Student: The surface this nanobody covers on its target, a DUF222 domain-containing protein, is mostly helical, with a few loop residues.

The target sequence, possibly a single domain, is: MTTITDHPSHWPEAVVDTYDGTLDLLPELAGPAFASLVEACELLATAYALDEVATAAGHTSTGSMGQVVLHPAVTEARLVRTAAASILSKLVPPTSRAQRMARGRHGGTR

The starting nanobody is: DVQLVESGGGLVQPGGSLRLSCAASESYFSVFEMAWYRQGPGEQRELVAVIYFSGRLKYADSVKGRFTISRDNAKNMVYLLMSNLRPEDTAVYYCNRENVLPWGQGTQVTVSS

Here is the predicted structure of the unmutated complex.
Amino acid sequence: MTTITDHPSHWPEAVVDTYDGTLDLLPELAGPAFASLVEACELLATAYALDEVATAAGHTSTGSMGQVVLHPAVTEARLVRTAAASILSKLVPPTSRAQRMARGRHGGTR
Amino acid sequence: DVQLVESGGGLVQPGGSLRLSCAASESYFSVFEMAWYRQGPGEQRELVAVIYFSGRLKYADSVKGRFTISRDNAKNMVYLLMSNLRPEDTAVYYCNRENVLPWGQGTQVTVSS
Repeated sequence: MTTITDHPSHWPEAVVDTYDGTLDLLPELAGPAFASLVEACELLATAYALDEVATAAGHTSTGSMGQVVLHPAVTEARLVRTAAASILSKLVPPTSRAQRMARGRHGGTR
Repeated sequence: DVQLVESGGGLVQPGGSLRLSCAASESYFSVFEMAWYRQGPGEQRELVAVIYFSGRLKYADSVKGRFTISRDNAKNMVYLLMSNLRPEDTAVYYCNRENVLPWGQGTQVTVSS
């Protein structure tokens, strides 16, 4: 269904880790839930692209009155991350993730 | 609204150890990767260690085997255990997940005789 090596080339390492880590935790993820994972990953990738825009601009911009203001890409990246986090938290609640990680590691030493 | 507060820095002798802490006040803390960065005198900020969503860890080559990143999602904390410290590790250490303004104040680590 998916492979580790077939990630979109624009996904940063943190997004690849999120995608692979979620599929490792939920190997039967399919249908709308899988589409939600892909959506969350694309939102995160967009956030990292916006981070690059903000970094190149020095994280600030000039407002219409000449004042120093936060670069719009900074605010947008934050909003996009919040949206992605909401999706991911529904797919992999923190308690369930901790339990699944512990179970997966118990059997993996050999 | 995100606030990240670094602590635990100090003056240590070469070969010494310190544990840095990062307190985060944000929703969805456990969903995001967290990282430690450092900036030495006159240097650009550099990545030191990352702990990802999956629990996978990544380290800069200069600190592998000496530094350990960890997190406690229940307490919204990230830690950096630094062992066998060297003068080259002297820097202000920051935790962050993203390049948004402002960075925290950081915590100073000074390794000197």

How do they meet?

Tutor: Numbering each chain sequentially, without an antibody scheme, the binder's CDR1 lies against target Ala85 and its neighbours, CDR2 covers target Glu13, Ala14 and Asp17, and CDR3 reaches target His59. All structures and binding effects here are computed, and none is measured. A variant replaces the working design only if it ranks higher.

Student: What does Ser54→Gly do in the binder's CDR2?

Tutor: It ranks lower than the start. Ser54 hydrogen-bonds to target Asp17 through both backbone and side chain, whereas the glycine variant has no reliable predicted placement. Losing the hydroxyl and loosening the loop may both contribute.

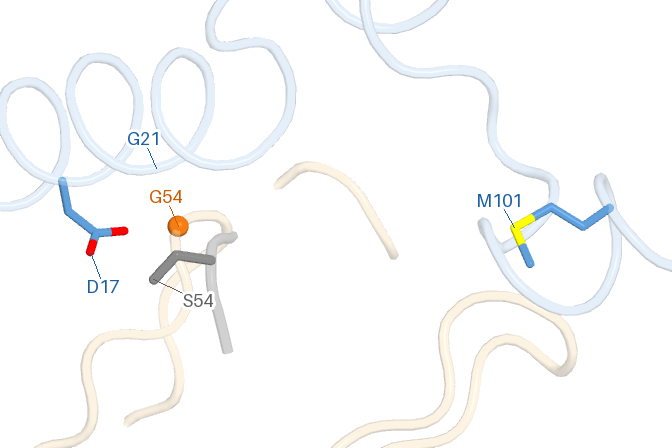
Ser54→Gly near target Asp17 and Gly21, with old side chains gray, new ones orange and target residues blue in all close-ups. The close-ups each come from a single predicted structure, whose polar contacts are dashed; the text follows the consensus of the predictions, so the two can differ.

Student: And Ser54→Asn + Glu98→Asp?

Tutor: Computed binding goes down sharply, and the binder's position becomes uncertain. Asparagine may not reproduce serine's fit against target Asp17. Binder Glu98, in CDR3, has no consistent contact to lose, but this pair cannot separate the effects.

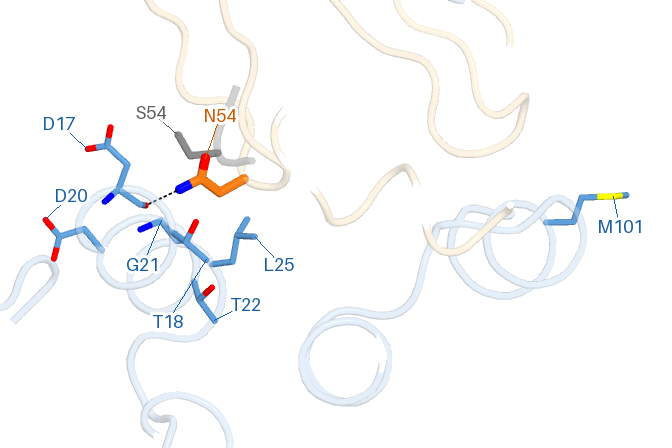
Ser54→Asn near target Asp17, Asp20 and Gly21.

Student: How about Tyr52→Phe + Leu101→Val?

Tutor: The pair is predicted to be harmless but no better, so the start remains the working design. Phe52 gives up tyrosine's hydrogen bond to target Glu13 yet still rests against Glu13, Ala14 and Asp17. In CDR3, the shorter Val101 loses leucine's contact with target His59, and the binder shifts. Tyr52's hydroxyl appears dispensable.

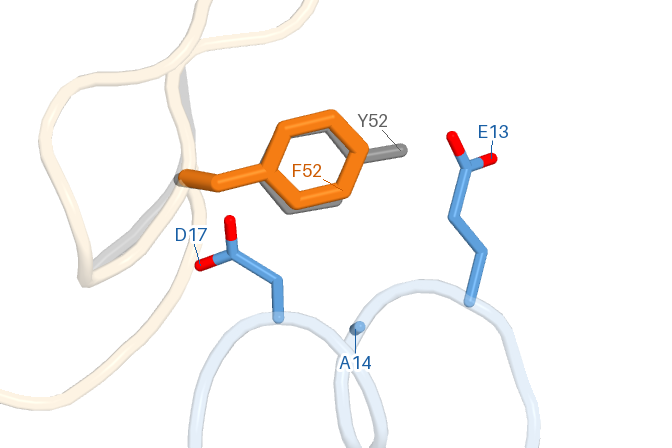
Tyr52→Phe beside target Glu13, Ala14 and Asp17.

Student: What happens with Phe32→Tyr in CDR1?

Tutor: Predicted affinity falls steeply. Phe32 nestles against target Arg81 and Ala85, and with tyrosine no convincing complex emerges. Only a hydroxyl is added, so the site may lack room or a hydrogen-bond partner for it.

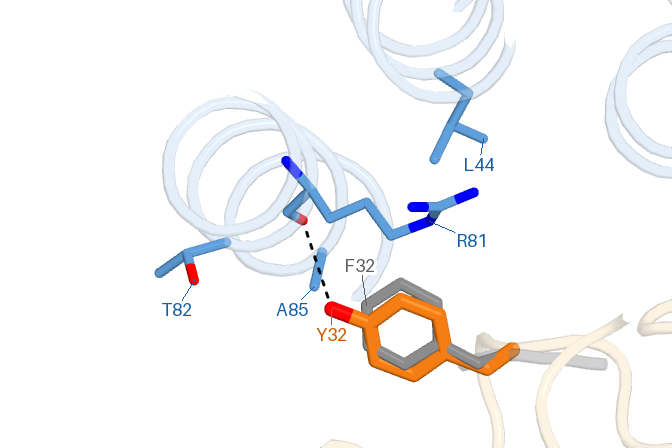
Phe32→Tyr among target Leu44, Arg81, Thr82 and Ala85.

Student: What about Glu33→Tyr + Phe53→Lys?

Tutor: That scores far below the working design, with no dependable geometry. Binder Glu33 originally touches target Ala14 and hydrogen-bonds to Tyr48. Binder Phe53 lies against target Thr18, Val92 and Arg97, its backbone bonding to Asp17. Lysine could be unwelcome near that arginine, but neither substitution is isolated here.

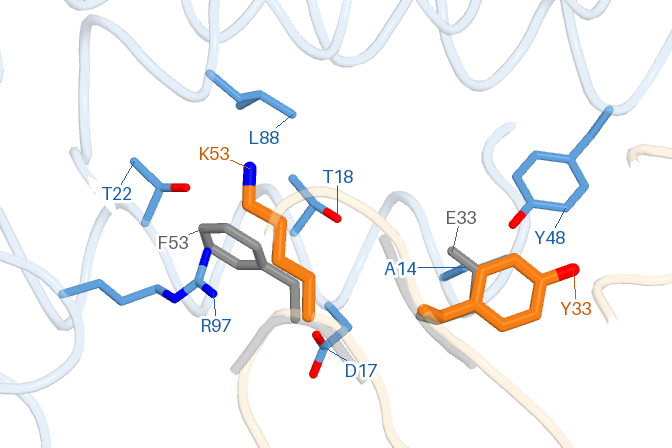
Glu33→Tyr + Phe53→Lys overlaid on the earlier pose, near target Ala14, Thr18, Tyr48 and Arg97.

Student: And Glu98→Asp alone?

Tutor: Computed binding is essentially unchanged, and the substitution is not kept. Neither side chain makes a lasting target contact. This points to Ser54→Asn as the likely problem in the earlier pair.

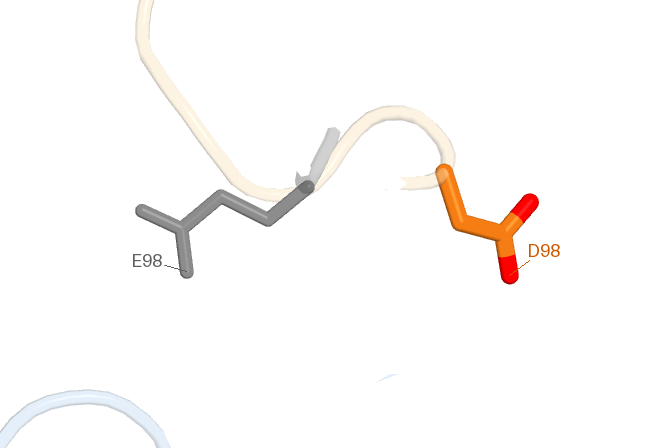
Glu98→Asp with the old binder overlaid on the new pose and no target residue near enough to draw.

Student: How does Phe32→Trp fare?

Tutor: It ranks far lower. Phenylalanine's fit against target Arg81 and Ala85 gives way to an uncertain placement. The double ring may be too bulky, and being aromatic is apparently not enough.

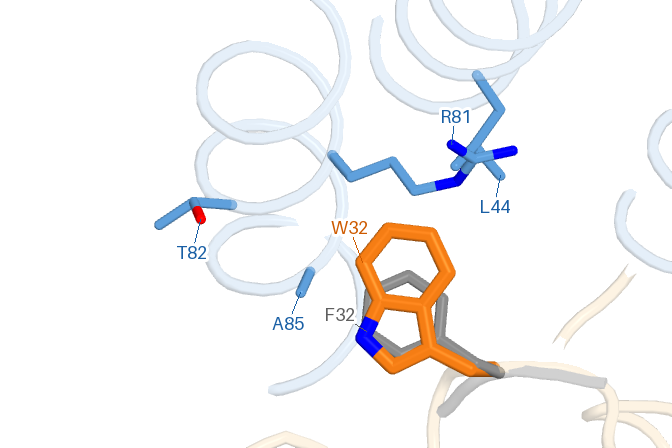
Phe32→Trp with target Leu44, Arg81, Thr82 and Ala85.

Student: What does Tyr52→Lys do?

Tutor: It is predicted to be very harmful, leaving no trustworthy arrangement. A positive charge might seem to suit target Glu13 and Asp17, but Tyr52 lays a broad ring against them and Ala14. A flexible lysine probably cannot replace that surface.

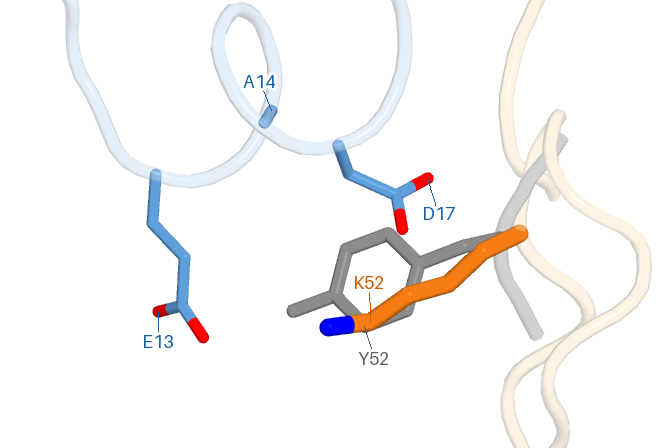
Tyr52→Lys beside target Glu13, Ala14 and Asp17.

Student: And Phe53→Glu?

Tutor: Predicted affinity falls, and the new contacts cannot be assigned. Glutamate could in principle pair with target Arg97, but it removes the ring against target Thr18 and Val92 and brings negative charge near Asp17. Those costs plausibly dominate.

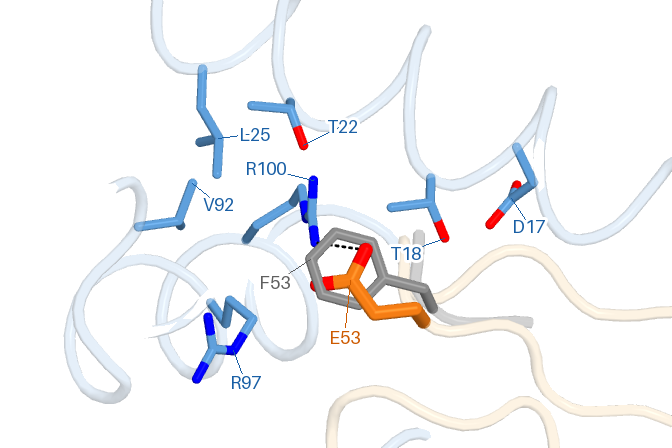
Phe53→Glu near target Asp17, Thr18, Val92 and Arg97.

Student: What about Tyr52→Gly?

Tutor: Computed binding goes down a long way, with no well-defined complex. Glycine leaves no side chain to cover target Glu13, Ala14 and Asp17, which supports the idea that the ring matters.

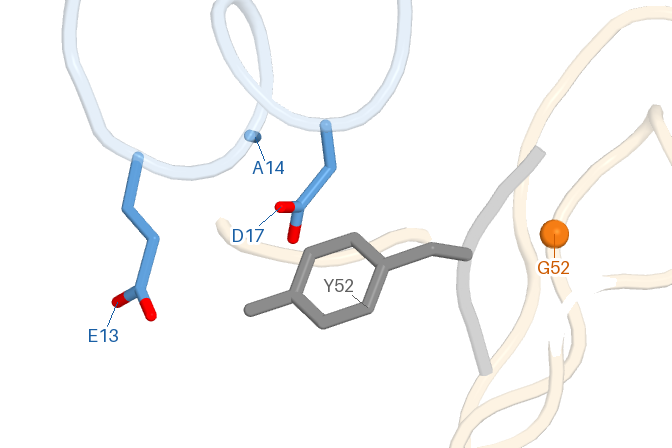
Tyr52→Gly with target Glu13, Ala14 and Asp17.

Student: How does Phe53→Trp + Asn99→Pro compare?

Tutor: It scores below the working design. Trp53 keeps target Val92 and reaches Thr22 and Leu25, but loses Thr18, Arg97 and the backbone bond to Asp17. In CDR3, Pro99 drops asparagine's glancing contact with target Asp51. Binder Tyr28 also leaves target Ser86 and Ser89, and binder Arg56 loses its salt bridge to target Glu13. Either substitution could cause this wider disturbance.

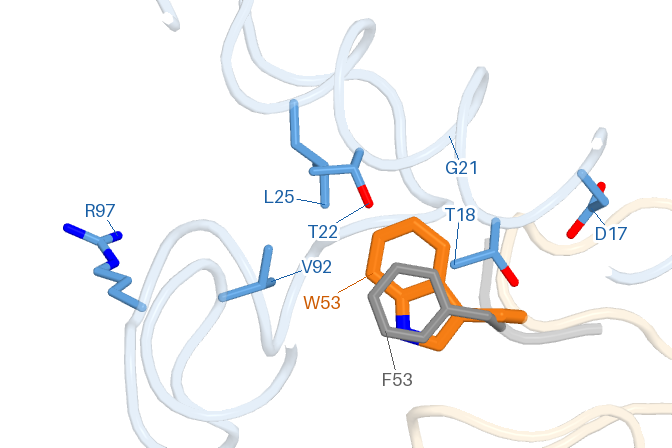
Phe53→Trp among target Asp17, Thr22, Leu25 and Val92.

Student: What happens with Arg56→Glu?

Tutor: This variant ranks much lower and cannot be placed with confidence. Arg56, in CDR2, forms salt bridges with target Glu13 and Asp17, so reversing its charge probably turns attraction into repulsion.

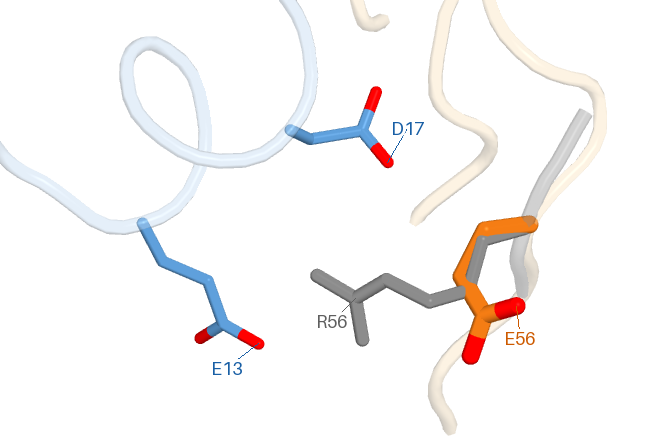
Arg56→Glu overlaid on the earlier pose, beside target Glu13 and Asp17.

Student: And Tyr52→Leu + Arg56→Ser?

Tutor: Together they are predicted to be strongly harmful, and the binding geometry is unresolved. Both the ring and the positive charge facing target Glu13 and Asp17 are removed, so the blame cannot be apportioned.

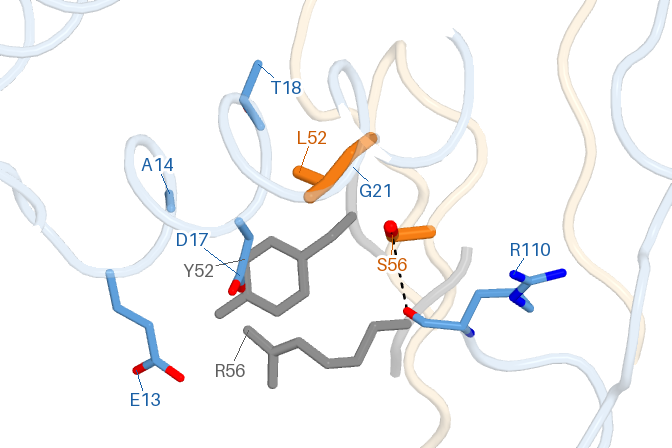
Tyr52→Leu + Arg56→Ser near target Glu13, Ala14 and Asp17.

Student: What does Phe32→Asn do?

Tutor: Predicted affinity falls heavily, without a credible complex. A small amide probably cannot replace the ring against target Arg81 and Ala85. Taken with tyrosine and tryptophan, this suggests a site matched to phenylalanine's size and nonpolar character.

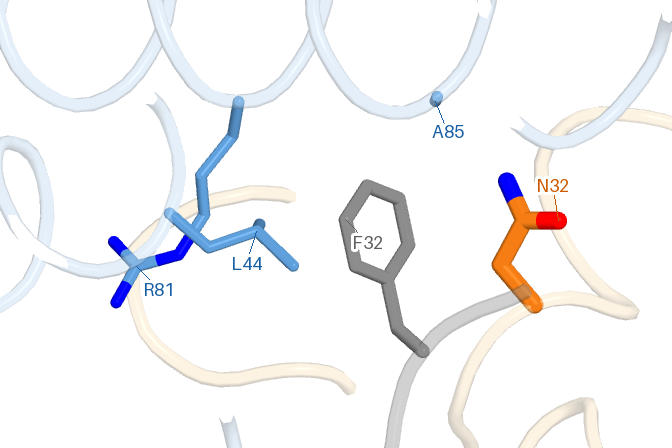
Phe32→Asn beside target Leu44, Arg81 and Ala85.

Student: How about Leu57→Glu + Val100→Ser?

Tutor: This ranks higher and becomes the working design. In CDR3, Val100 has no regular partner, whereas Ser100 hydrogen-bonds to target Arg81. Binder Glu98 also gains contact with target Tyr48. Position 57 in CDR2 makes no persistent contact either way. A small polar residue beside arginine is a plausible explanation, but the credit belongs to the pair.

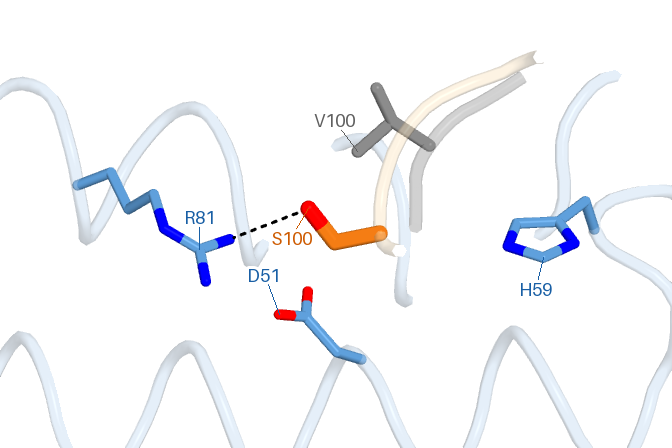
Val100→Ser with the old binder overlaid on the new pose, near target Asp51, His59 and Arg81.

Student: From there, what about Val31→Phe + Lys58→Tyr?

Tutor: It scores far below the new working design, with no reliable placement. Val31 in CDR1 fits against target Ala85 and Leu88, where phenylalanine may crowd the helix. Lys58 in CDR2 makes a salt bridge to target Glu13, which tyrosine cannot form. Either or both could be responsible.

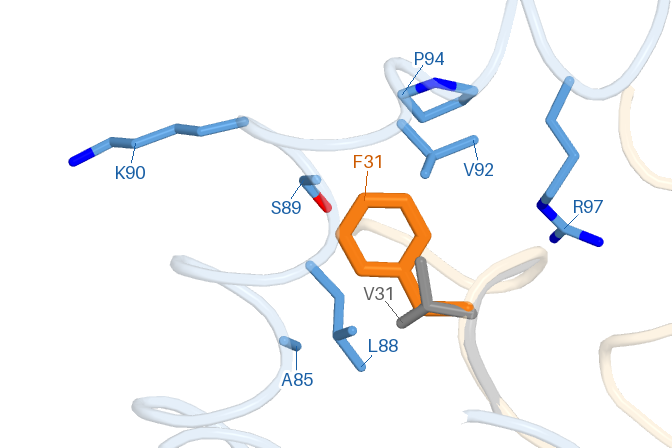
Val31→Phe overlaid on the earlier pose, near target Ala85, Leu88 and Ser89.

Student: And Phe53→Trp alone?

Tutor: Computed binding goes down. Trp53 retains target Gly21 and Arg97 and adds Thr22, Leu25 and Val92, but again loses Thr18 and the backbone bond to Asp17. Binder Glu98 also loses target Tyr48. The larger ring seems to reach further at the expense of the loop's seating.

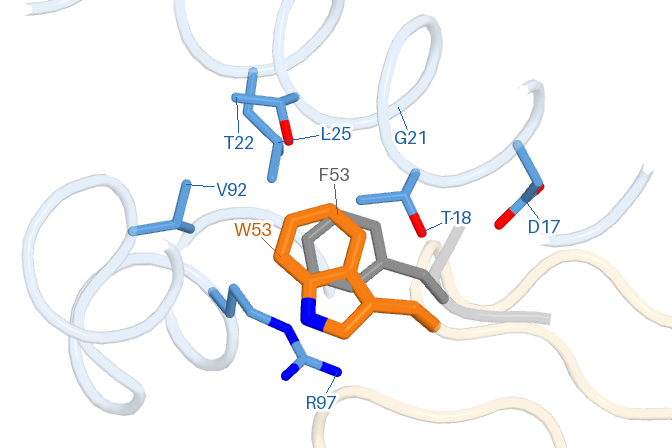
Phe53→Trp with target Asp17, Gly21, Thr22, Leu25, Val92 and Arg97.

Student: And Glu33→Tyr alone?

Tutor: Predicted affinity rises greatly, making this the working design. Tyr33 still touches target Ala14 and trades glutamate's hydrogen bond to Tyr48 for packing against it. Binder Val31 gains target Ser89, and binder Leu101 gains target His59 and Val74, although binder Tyr52 loses its hydrogen bond to target Glu13. A neutral ring probably suits this spot better than a charge, which is costly to remove from water. In hindsight, Phe53→Lys likely drives the earlier pair's fall, though the background differs.

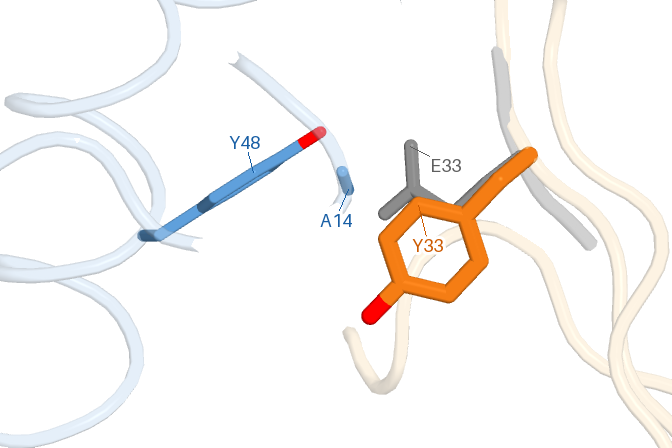
Glu33→Tyr beside target Ala14 and Tyr48.

Student: What happens with Tyr33→Phe + Tyr52→Arg?

Tutor: The variant ranks far lower, its position is uncertain, and it is not kept. Phe33 still offers a ring for target Ala14 and Tyr48, while Arg52 removes the one against target Glu13, Ala14 and Asp17. The lysine result makes position 52 the likelier cause, but a role for Tyr33's hydroxyl remains possible.

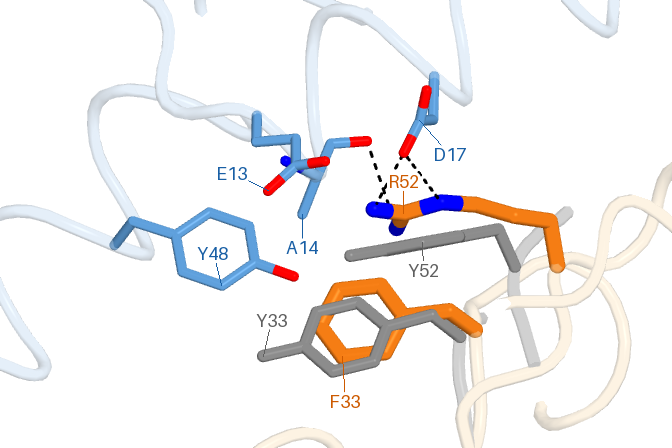
Tyr33→Phe + Tyr52→Arg near target Glu13, Ala14, Asp17 and Tyr48.

Student: Which design is best overall?

Tutor: The one carrying Glu33→Tyr + Leu57→Glu + Val100→Ser, which scores far above the start and has a confidently predicted interface. Its Glu98 hydrogen-bonds to target Tyr48 and forms a salt bridge with target Arg81, perhaps offsetting the nearby like charge of binder Arg97. The earlier contacts of binder Ser100 and Arg56 are not evident in this model, so their roles are less certain.

Its sequence is: DVQLVESGGGLVQPGGSLRLSCAASESYFSVFYMAWYRQGPGEQRELVAVIYFSGREKYADSVKGRFTISRDNAKNMVYLLMSNLRPEDTAVYYCNRENSLPWGQGTQVTVSS

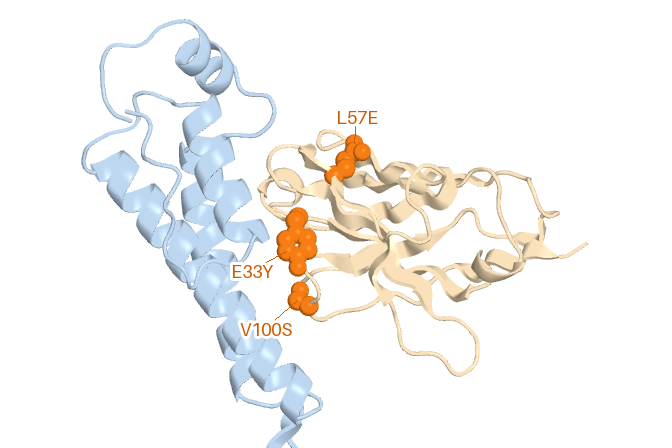
The whole final complex, with the target pale blue, the binder pale orange and side chains that differ from the start as orange spheres.

Student: So what does this target want from a binder?

Tutor: The predictions favor well-fitted aromatic rings in CDR1 and CDR2: Phe32 against target Arg81 and Ala85, Tyr33 against target Ala14 and Tyr48, tyrosine or phenylalanine at 52 over target Glu13, Ala14 and Asp17, and Phe53 against target Thr18 and Val92. Binder Tyr28, Val31 and Leu101 extend the packing. They also favor Ser54 bonding to target Asp17, probably positive charges at binder 56 and 58, and Glu57 with Ser100 as a pair. They argue against replacing Phe32, enlarging or charging 53, removing the ring at 52, altering Ser54, or putting an acid at 56 opposite the target's acidic helix.